The target is the bacterial small ribosomal subunit protein bS16: MVTIRLTRKGMKKAPMYRVVVADSRARRDGRFIENVGVYNPKDPKAIGTLKKDRIDYWISKGAKPSDAVRTLINRVAKAS

The starting binder is an antibody Fv: VH: QVQLVQSGAELKKPGSSVKVSCKASGYDLDYLGINWVKQAPGQGLEWIGRIYPEDGDTHYNQDFKDKATLTVDKSTNTAYMELSSLRSEDTAVYYCARGGITFIGDWGQGTLVTVSS VL: DIQMTQSPSTLSASVGDRVTITCKASENINNYLSWYQQKPGKAPKLLIYGASILITGVPSRFSGSGSGTDFTLTISSLQPDDFATYYCGQTYKSPSTFGQGTKVEVK

In silico complex, binder last:
């Protein structure tokens, strides 16, 4: 029902992503419930700025991360 | 919903080994890590390590790196901890627990391992 | 390794009492502090993470506060179900470490 997914932001050749909590029925560009971070795929040293406690909160409420968000979260967790 | 079910109690002799299983249900095993925690009788909690099932990456408490080996079988959604060269001080309840980014969360029911000559 | 020190080690209380347990980290752990409840023969149960965030289903009489090195678990009005051992634990730095526990028992 509730998912955690990437939504595209930034310029055409310099993409940035928001990491957002949204209803799974909402379209990618539609309303989202909460912004829980940003991800820049062009900068591997800056994996992203994630609101870790907010992500943990939503997962505890049954939110499902997308495959891309799962991989991102795992990378961030290992870096600590 | 999320359940971690561990294998049953074990009675072992010193010098032997034991492999404890932790089967997950209602949970994507590829999400974050499975933690293992020791609780000796009447004692507190001691973190053994964590395995990330997505890629098999392991992180060990230095005190346990020569004692415990963590593995995962994704086909059966099961994590394992093997303890080698068992001694009496290895007698404890061993828990698996899934993690969040900032916490150790849902815990299995525990597996009592008793090491007795 | 980050040492976690709980006080008190044992606490005698009556139903209805306000109970306060403290946890001190040997170095800054930001808000990466969790509280666990454990009853004899049972696995630990996560109550609070992020120092102050209640897990769904945990009664609102439980609250957590603090950041950095000094943390507090409060039970505003102790109930019979709350007699147990409580642990704090940090996940800021590997290895994750736990306090030695606080046993809350009947006065």

The site is mostly helical, spanning K52 to K61 and R70 to K78, with P65 in a loop between them. Binder residues are prefixed H: (heavy) or L: (light) and numbered sequentially along each chain; target residues have no prefix. All structures and outcomes come from a prediction model, and real binding may differ. Each step is compared with the template, the best design so far.

Q: H:D30, in CDR-H1, rests against R70 and makes a backbone hydrogen bond to N74. What does H:D30→T do?

A: It is predicted to be beneficial and enters the template. Threonine keeps both contacts and adds a hydrogen bond to R70, which may explain the gain.

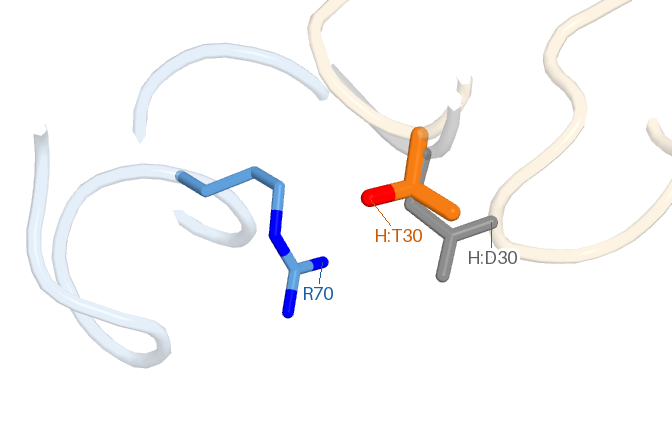
H:D30→T beside R70, with the old side chain gray, the new one orange and the target blue. Dashes in these pictures mark polar contacts in a single prediction; the text follows the consensus of the predictions, so the two can differ.

Q: In CDR-H2, H:Y52 lies against K78, while H:E54 pairs with R70 and hydrogen-bonds to T71 and N74. What about H:Y52→F with H:E54→D?

A: The modelled interaction gets weaker. Phenylalanine adds contact with A77, but the shorter acid trades R70 and T71 for K78, and H:D57 loses its K78 salt bridge. Either mutation could be responsible.

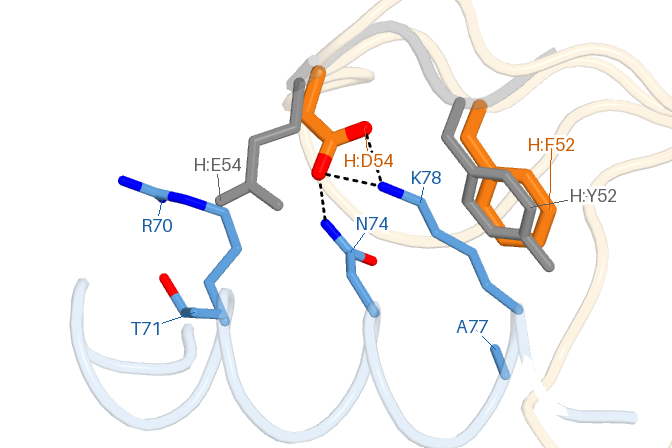
H:Y52→F and H:E54→D with R70, T71, N74, A77 and K78.

Q: H:I101, in CDR-H3, sits among K52, I55, D56 and I73. What happens when H:I101→N joins H:E54→L, at the acid facing R70?

A: The pair is predicted to be strongly deleterious, leaving no reliable pose. Losing hydrophobic packing, a salt bridge or both could be the cause.

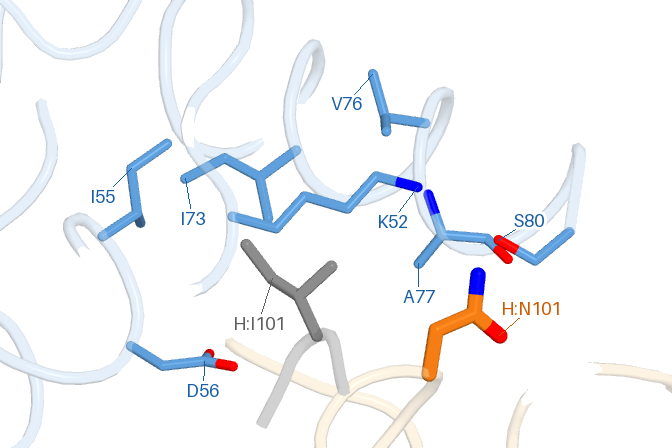
H:I101→N on the template's pose, near K52, I55, D56 and I73.

Q: The framework residue L:Y49 only grazes Y57 in the template. How does L:Y49→H fare?

A: The modelled interaction weakens. Histidine lies against D56, and the contacts offer no clear reason for the loss.

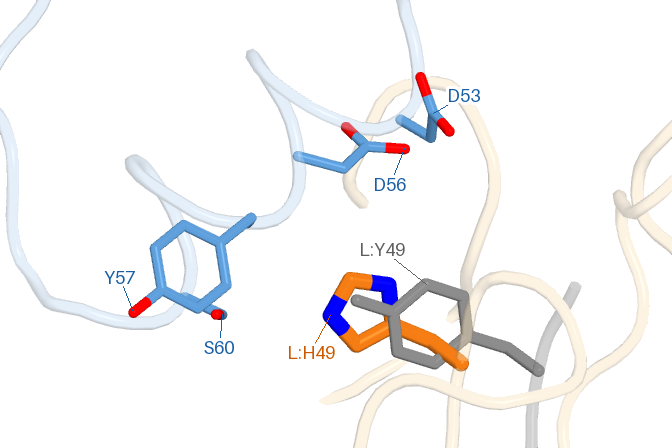
L:Y49→H with D53, D56, Y57 and S60.

Q: H:Y31 covers I59, P65, R70 and I73. What follows from H:Y31→I, together with H:Y52→F beside K78 and H:E54→P beside R70?

A: The set is predicted to be neutral, so the template stays. Isoleucine keeps I59 and P65, and proline only brushes N74. New contacts with A77, and between L:Y49 and D53, may offset the lost salt bridge.

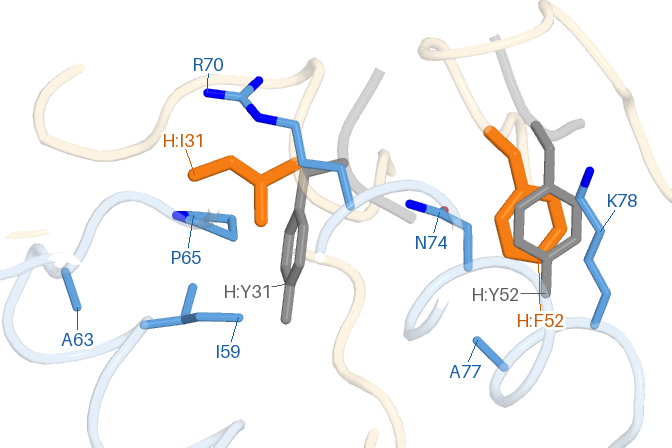
H:Y31→I and H:Y52→F with I59, P65, R70, A77 and K78.

Q: L:S94, in CDR-L3, has no steady target contact. What does L:S94→L do?

A: It is predicted to be deleterious. Leucine makes no lasting contact either, so the interface does not explain the result.

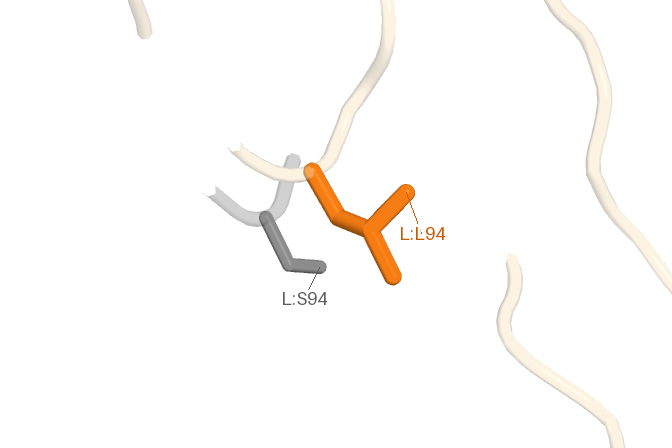
L:S94→L, with no target residue close enough to draw.

Q: H:T102 hydrogen-bonds to D56 and touches K52, which L:Y32 skims. What about H:T102→R and L:Y32→D, plus H:Y52→E beside K78?

A: The modelled interaction gets much weaker, with no dependable pose. The charges look complementary, but may not make up for the lost threonine hydroxyl and aromatic rings.

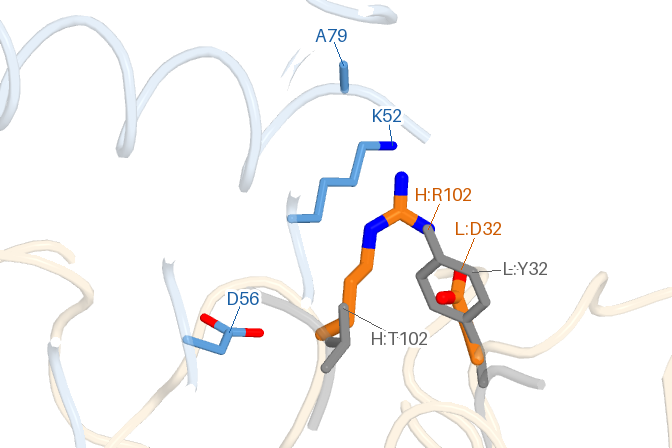
H:T102→R and L:Y32→D with K52, D56 and A79.

Q: H:L32 contacts I73 and bonds to N74 through its backbone. How does H:L32→Y fare?

A: The prediction is deleterious. Tyrosine reaches D56 and I59 and keeps I73, but the N74 bond disappears and H:Y31 loses I59 and I73. The larger ring probably displaces its neighbor.

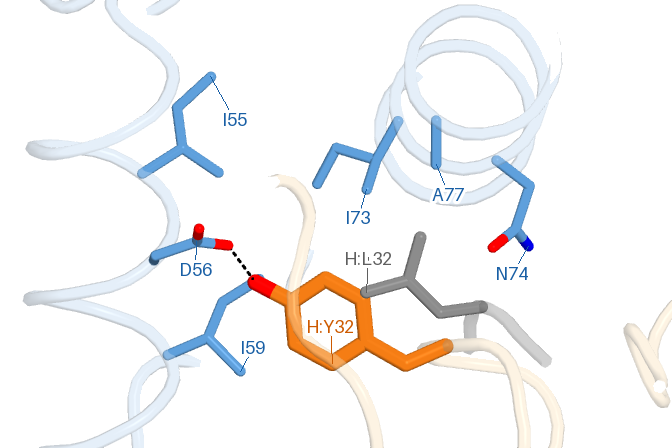
H:L32→Y with D56, I59, I73 and N74.

Q: H:T30 bonds to R70, H:T102 bonds to D56, and L:T56 lightly touches K61. What comes of H:T30→Y, H:T102→E and L:T56→Y?

A: Together they are predicted to be strongly deleterious, and the pose becomes uncertain. Repulsion between the glutamate and D56 is one possible cause.

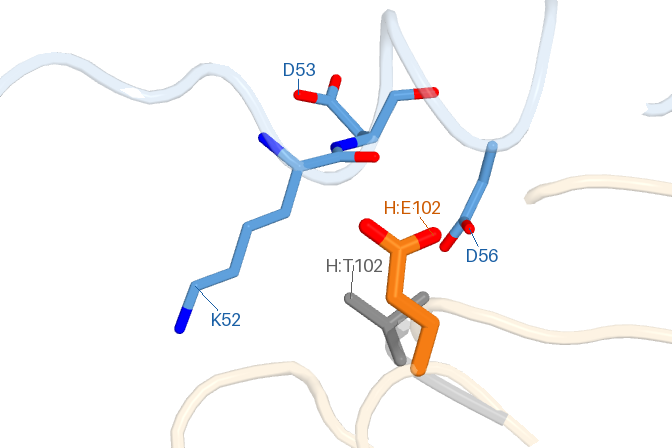
H:T102→E on the template's pose, near K52, D53 and D56.

Q: H:Y31 covers the I59 and P65 patch, H:F103 rests on D56, and L:Y49 grazes Y57. What about H:Y31→E, H:F103→L and L:Y49→R?

A: The modelled interaction becomes far weaker. Glutamate pairs with K64 but keeps only P65 of the old patch, leucine scarcely meets D56, and arginine bonds to the D53 backbone. H:T30 and H:L32 also lose contacts, suggesting that a charge here unsettles CDR-H1.

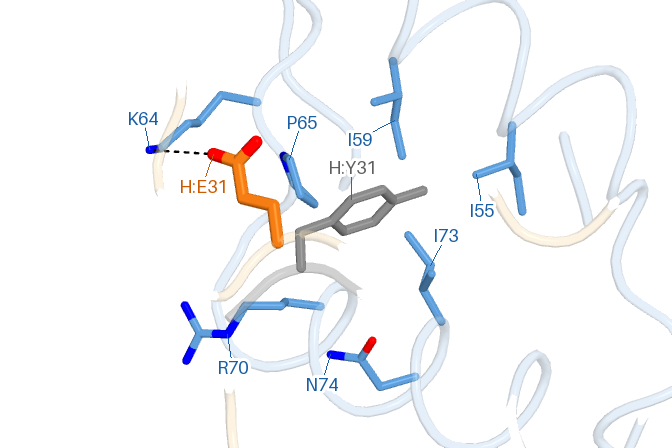
H:Y31→E with I59, K64, P65, R70 and I73.

Q: H:G100, in CDR-H3, makes only faint contact with D56. What does H:G100→N do?

A: This single mutation is predicted to be strongly deleterious, with no trustworthy pose. A polar amide may be poorly accommodated here.

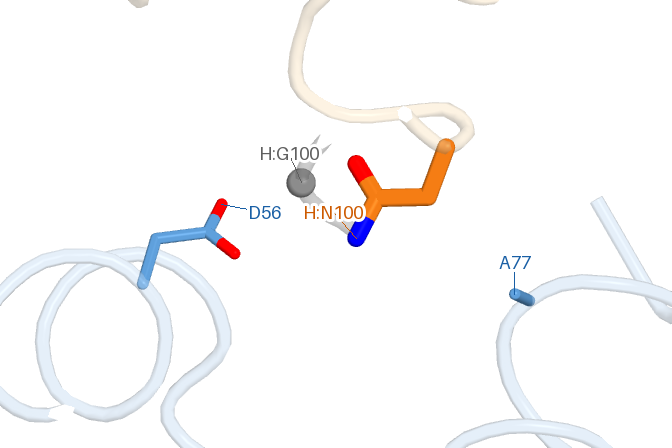
H:G100→N on the template's pose, near D56 and A77.

Q: H:Y52 lies against K78, and L:Y92 brushes S80. How do H:Y52→M and L:Y92→F fare?

A: The modelled interaction gets weaker. Methionine touches N74 and K78, and phenylalanine still brushes S80. The cost may be indirect, as the H:T30 bond to R70 and the H:D57 bridge to K78 vanish.

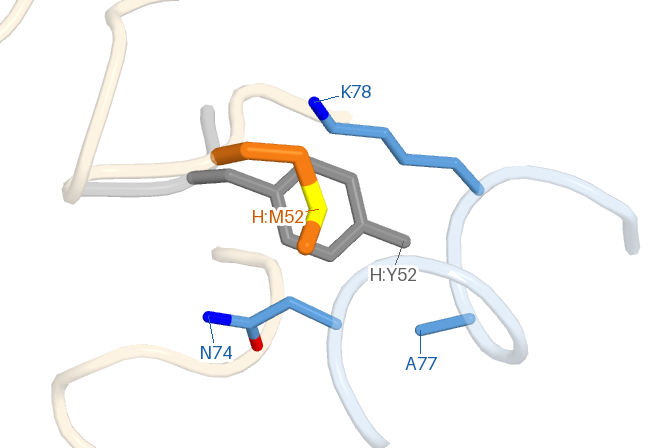
H:Y52→M with N74, A77 and K78.

Q: H:Y31 and H:I101 both contact I73, and H:E54 pairs with R70. What follows from H:Y31→M, H:E54→S and H:I101→S?

A: A strongly deleterious effect is predicted, and no pose is convincing. Serine at H:101 would leave hydrophobic surface uncovered, though its share of the loss is unknown.

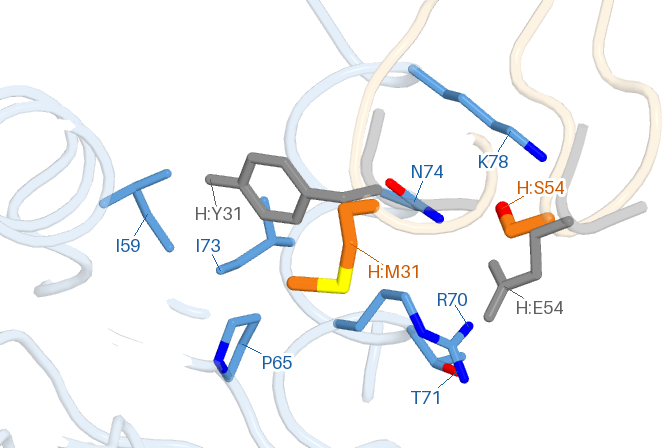
H:Y31→M and H:E54→S on the template's pose, near I59, P65, R70 and N74.

Q: H:T30 and H:E54 engage R70, and H:L32 contacts I73. What about H:T30→I, H:L32→F and H:E54→Y?

A: The modelled interaction weakens sharply, without a settled pose. Two polar partners of R70 are removed, and the added bulk may crowd the helix.

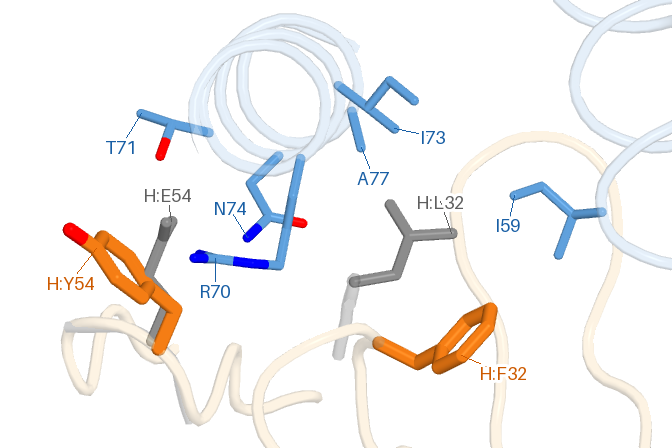
H:L32→F and H:E54→Y on the template's pose, near R70, T71, I73 and N74.

Q: H:D55 pairs with K78, and H:I101 sits against I55 and I73. What do H:D55→E and H:I101→T do?

A: They are predicted to be strongly deleterious, again without a reliable pose. The acid keeps its charge, so suspicion falls on the smaller, more polar threonine, although it is not tested alone.

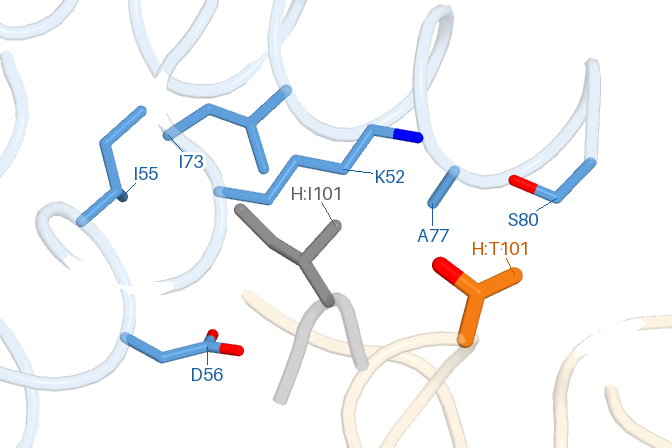
H:I101→T on the template's pose, near K52, I55, D56 and I73.

Q: H:Y31 covers I59 and P65, H:E54 pairs with R70, and H:I101 meets I55 and I73. How do H:Y31→L, H:E54→D and H:I101→L fare?

A: The modelled interaction gets stronger, and all three enter the template. H:L31 keeps the tyrosine's contacts, H:L101 adds A77, and H:D54 pairs with K78 as H:D57 lets go. Better aliphatic fit is plausible, since the aspartate also appears in an earlier weaker variant, but no mutation is isolated.

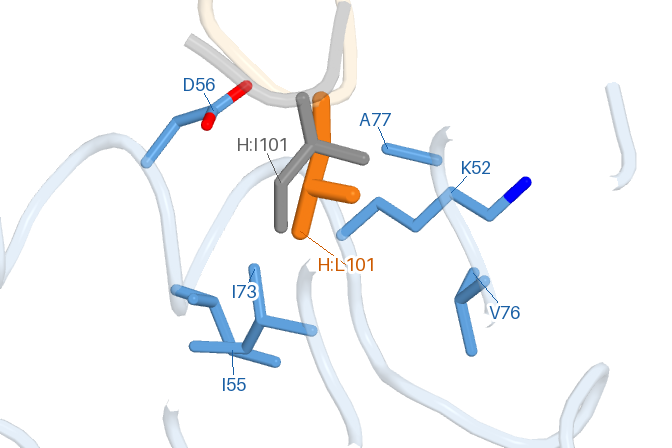
H:I101→L with K52, I55, D56, I73 and A77.

Q: H:G100 skims D56, and H:F103 rests on it. What comes of H:G100→L with H:F103→L?

A: The pair is predicted to be beneficial and is carried forward. H:L100 lies against D56 and I59, and H:L103 keeps D56, although H:L31 loses I73. Unlike asparagine, leucine offers I59 a nonpolar partner, which may account for the gain.

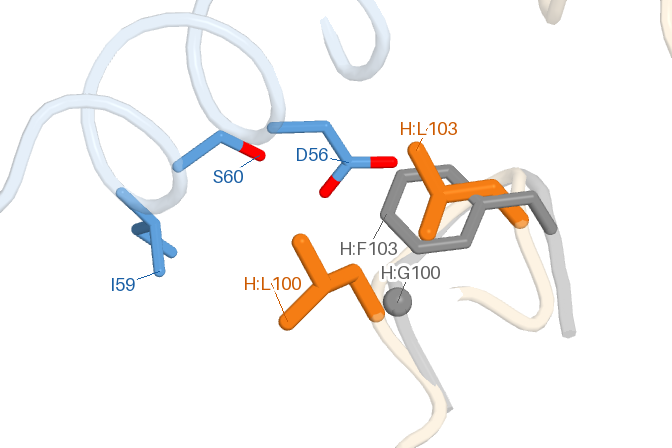
H:G100→L and H:F103→L with D56, I59 and S60.

Q: H:L32 and H:L101 contact I73, and H:L100 contacts D56 and I59. What about H:L32→F, H:L100→Y and H:L101→W?

A: The modelled interaction gets far weaker, and no pose can be trusted. Three rings probably overfill the space between the helices.

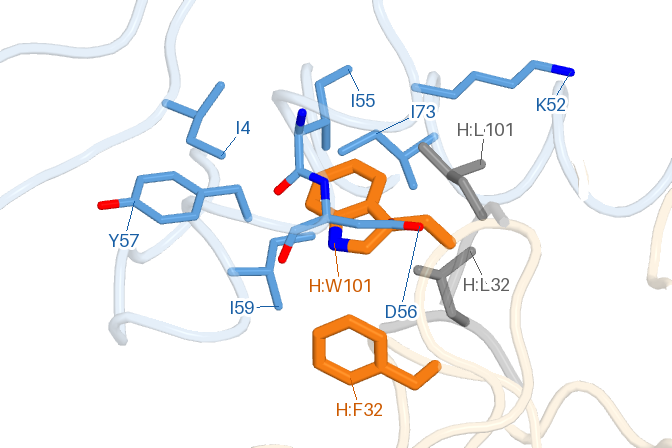
H:L32→F and H:L101→W on the template's pose, near I55, D56, I59 and I73.

The best design carries H:D30→T, H:Y31→L, H:E54→D, H:G100→L, H:I101→L and H:F103→L. It has a confidently modelled interface and is predicted to bind far better than the start: VH: QVQLVQSGAELKKPGSSVKVSCKASGYDLTLLGINWVKQAPGQGLEWIGRIYPDDGDTHYNQDFKDKATLTVDKSTNTAYMELSSLRSEDTAVYYCARGLLTLIGDWGQGTLVTVSS VL: DIQMTQSPSTLSASVGDRVTITCKASENINNYLSWYQQKPGKAPKLLIYGASILITGVPSRFSGSGSGTDFTLTISSLQPDDFATYYCGQTYKSPSTFGQGTKVEVK

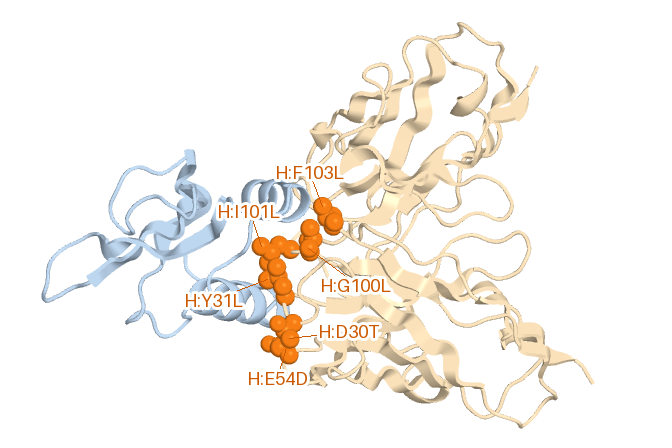
The final complex, with the target pale blue, the binder pale orange and the mutated side chains as orange spheres.

The predictions favor medium-sized aliphatic side chains over the target's I55, I59, P65, I73 and A77, supplied by leucines at H:31, H:32, H:100 and H:101. Around this core, they favor acids at H:28 for R70 and at H:54 and H:55 for K78, with H:Y52 alongside. Threonine suits H:30, whose backbone bonds to N74, and H:102, which bonds to D56 next to H:L103. L:Y49 holds the edge at D53 and Y57.

They disfavor aromatic bulk at H:32, asparagine at H:100 and histidine at L:49. On evidence from combined mutations only, they also argue against polar residues or tryptophan at H:101 and charges at H:31 or H:102.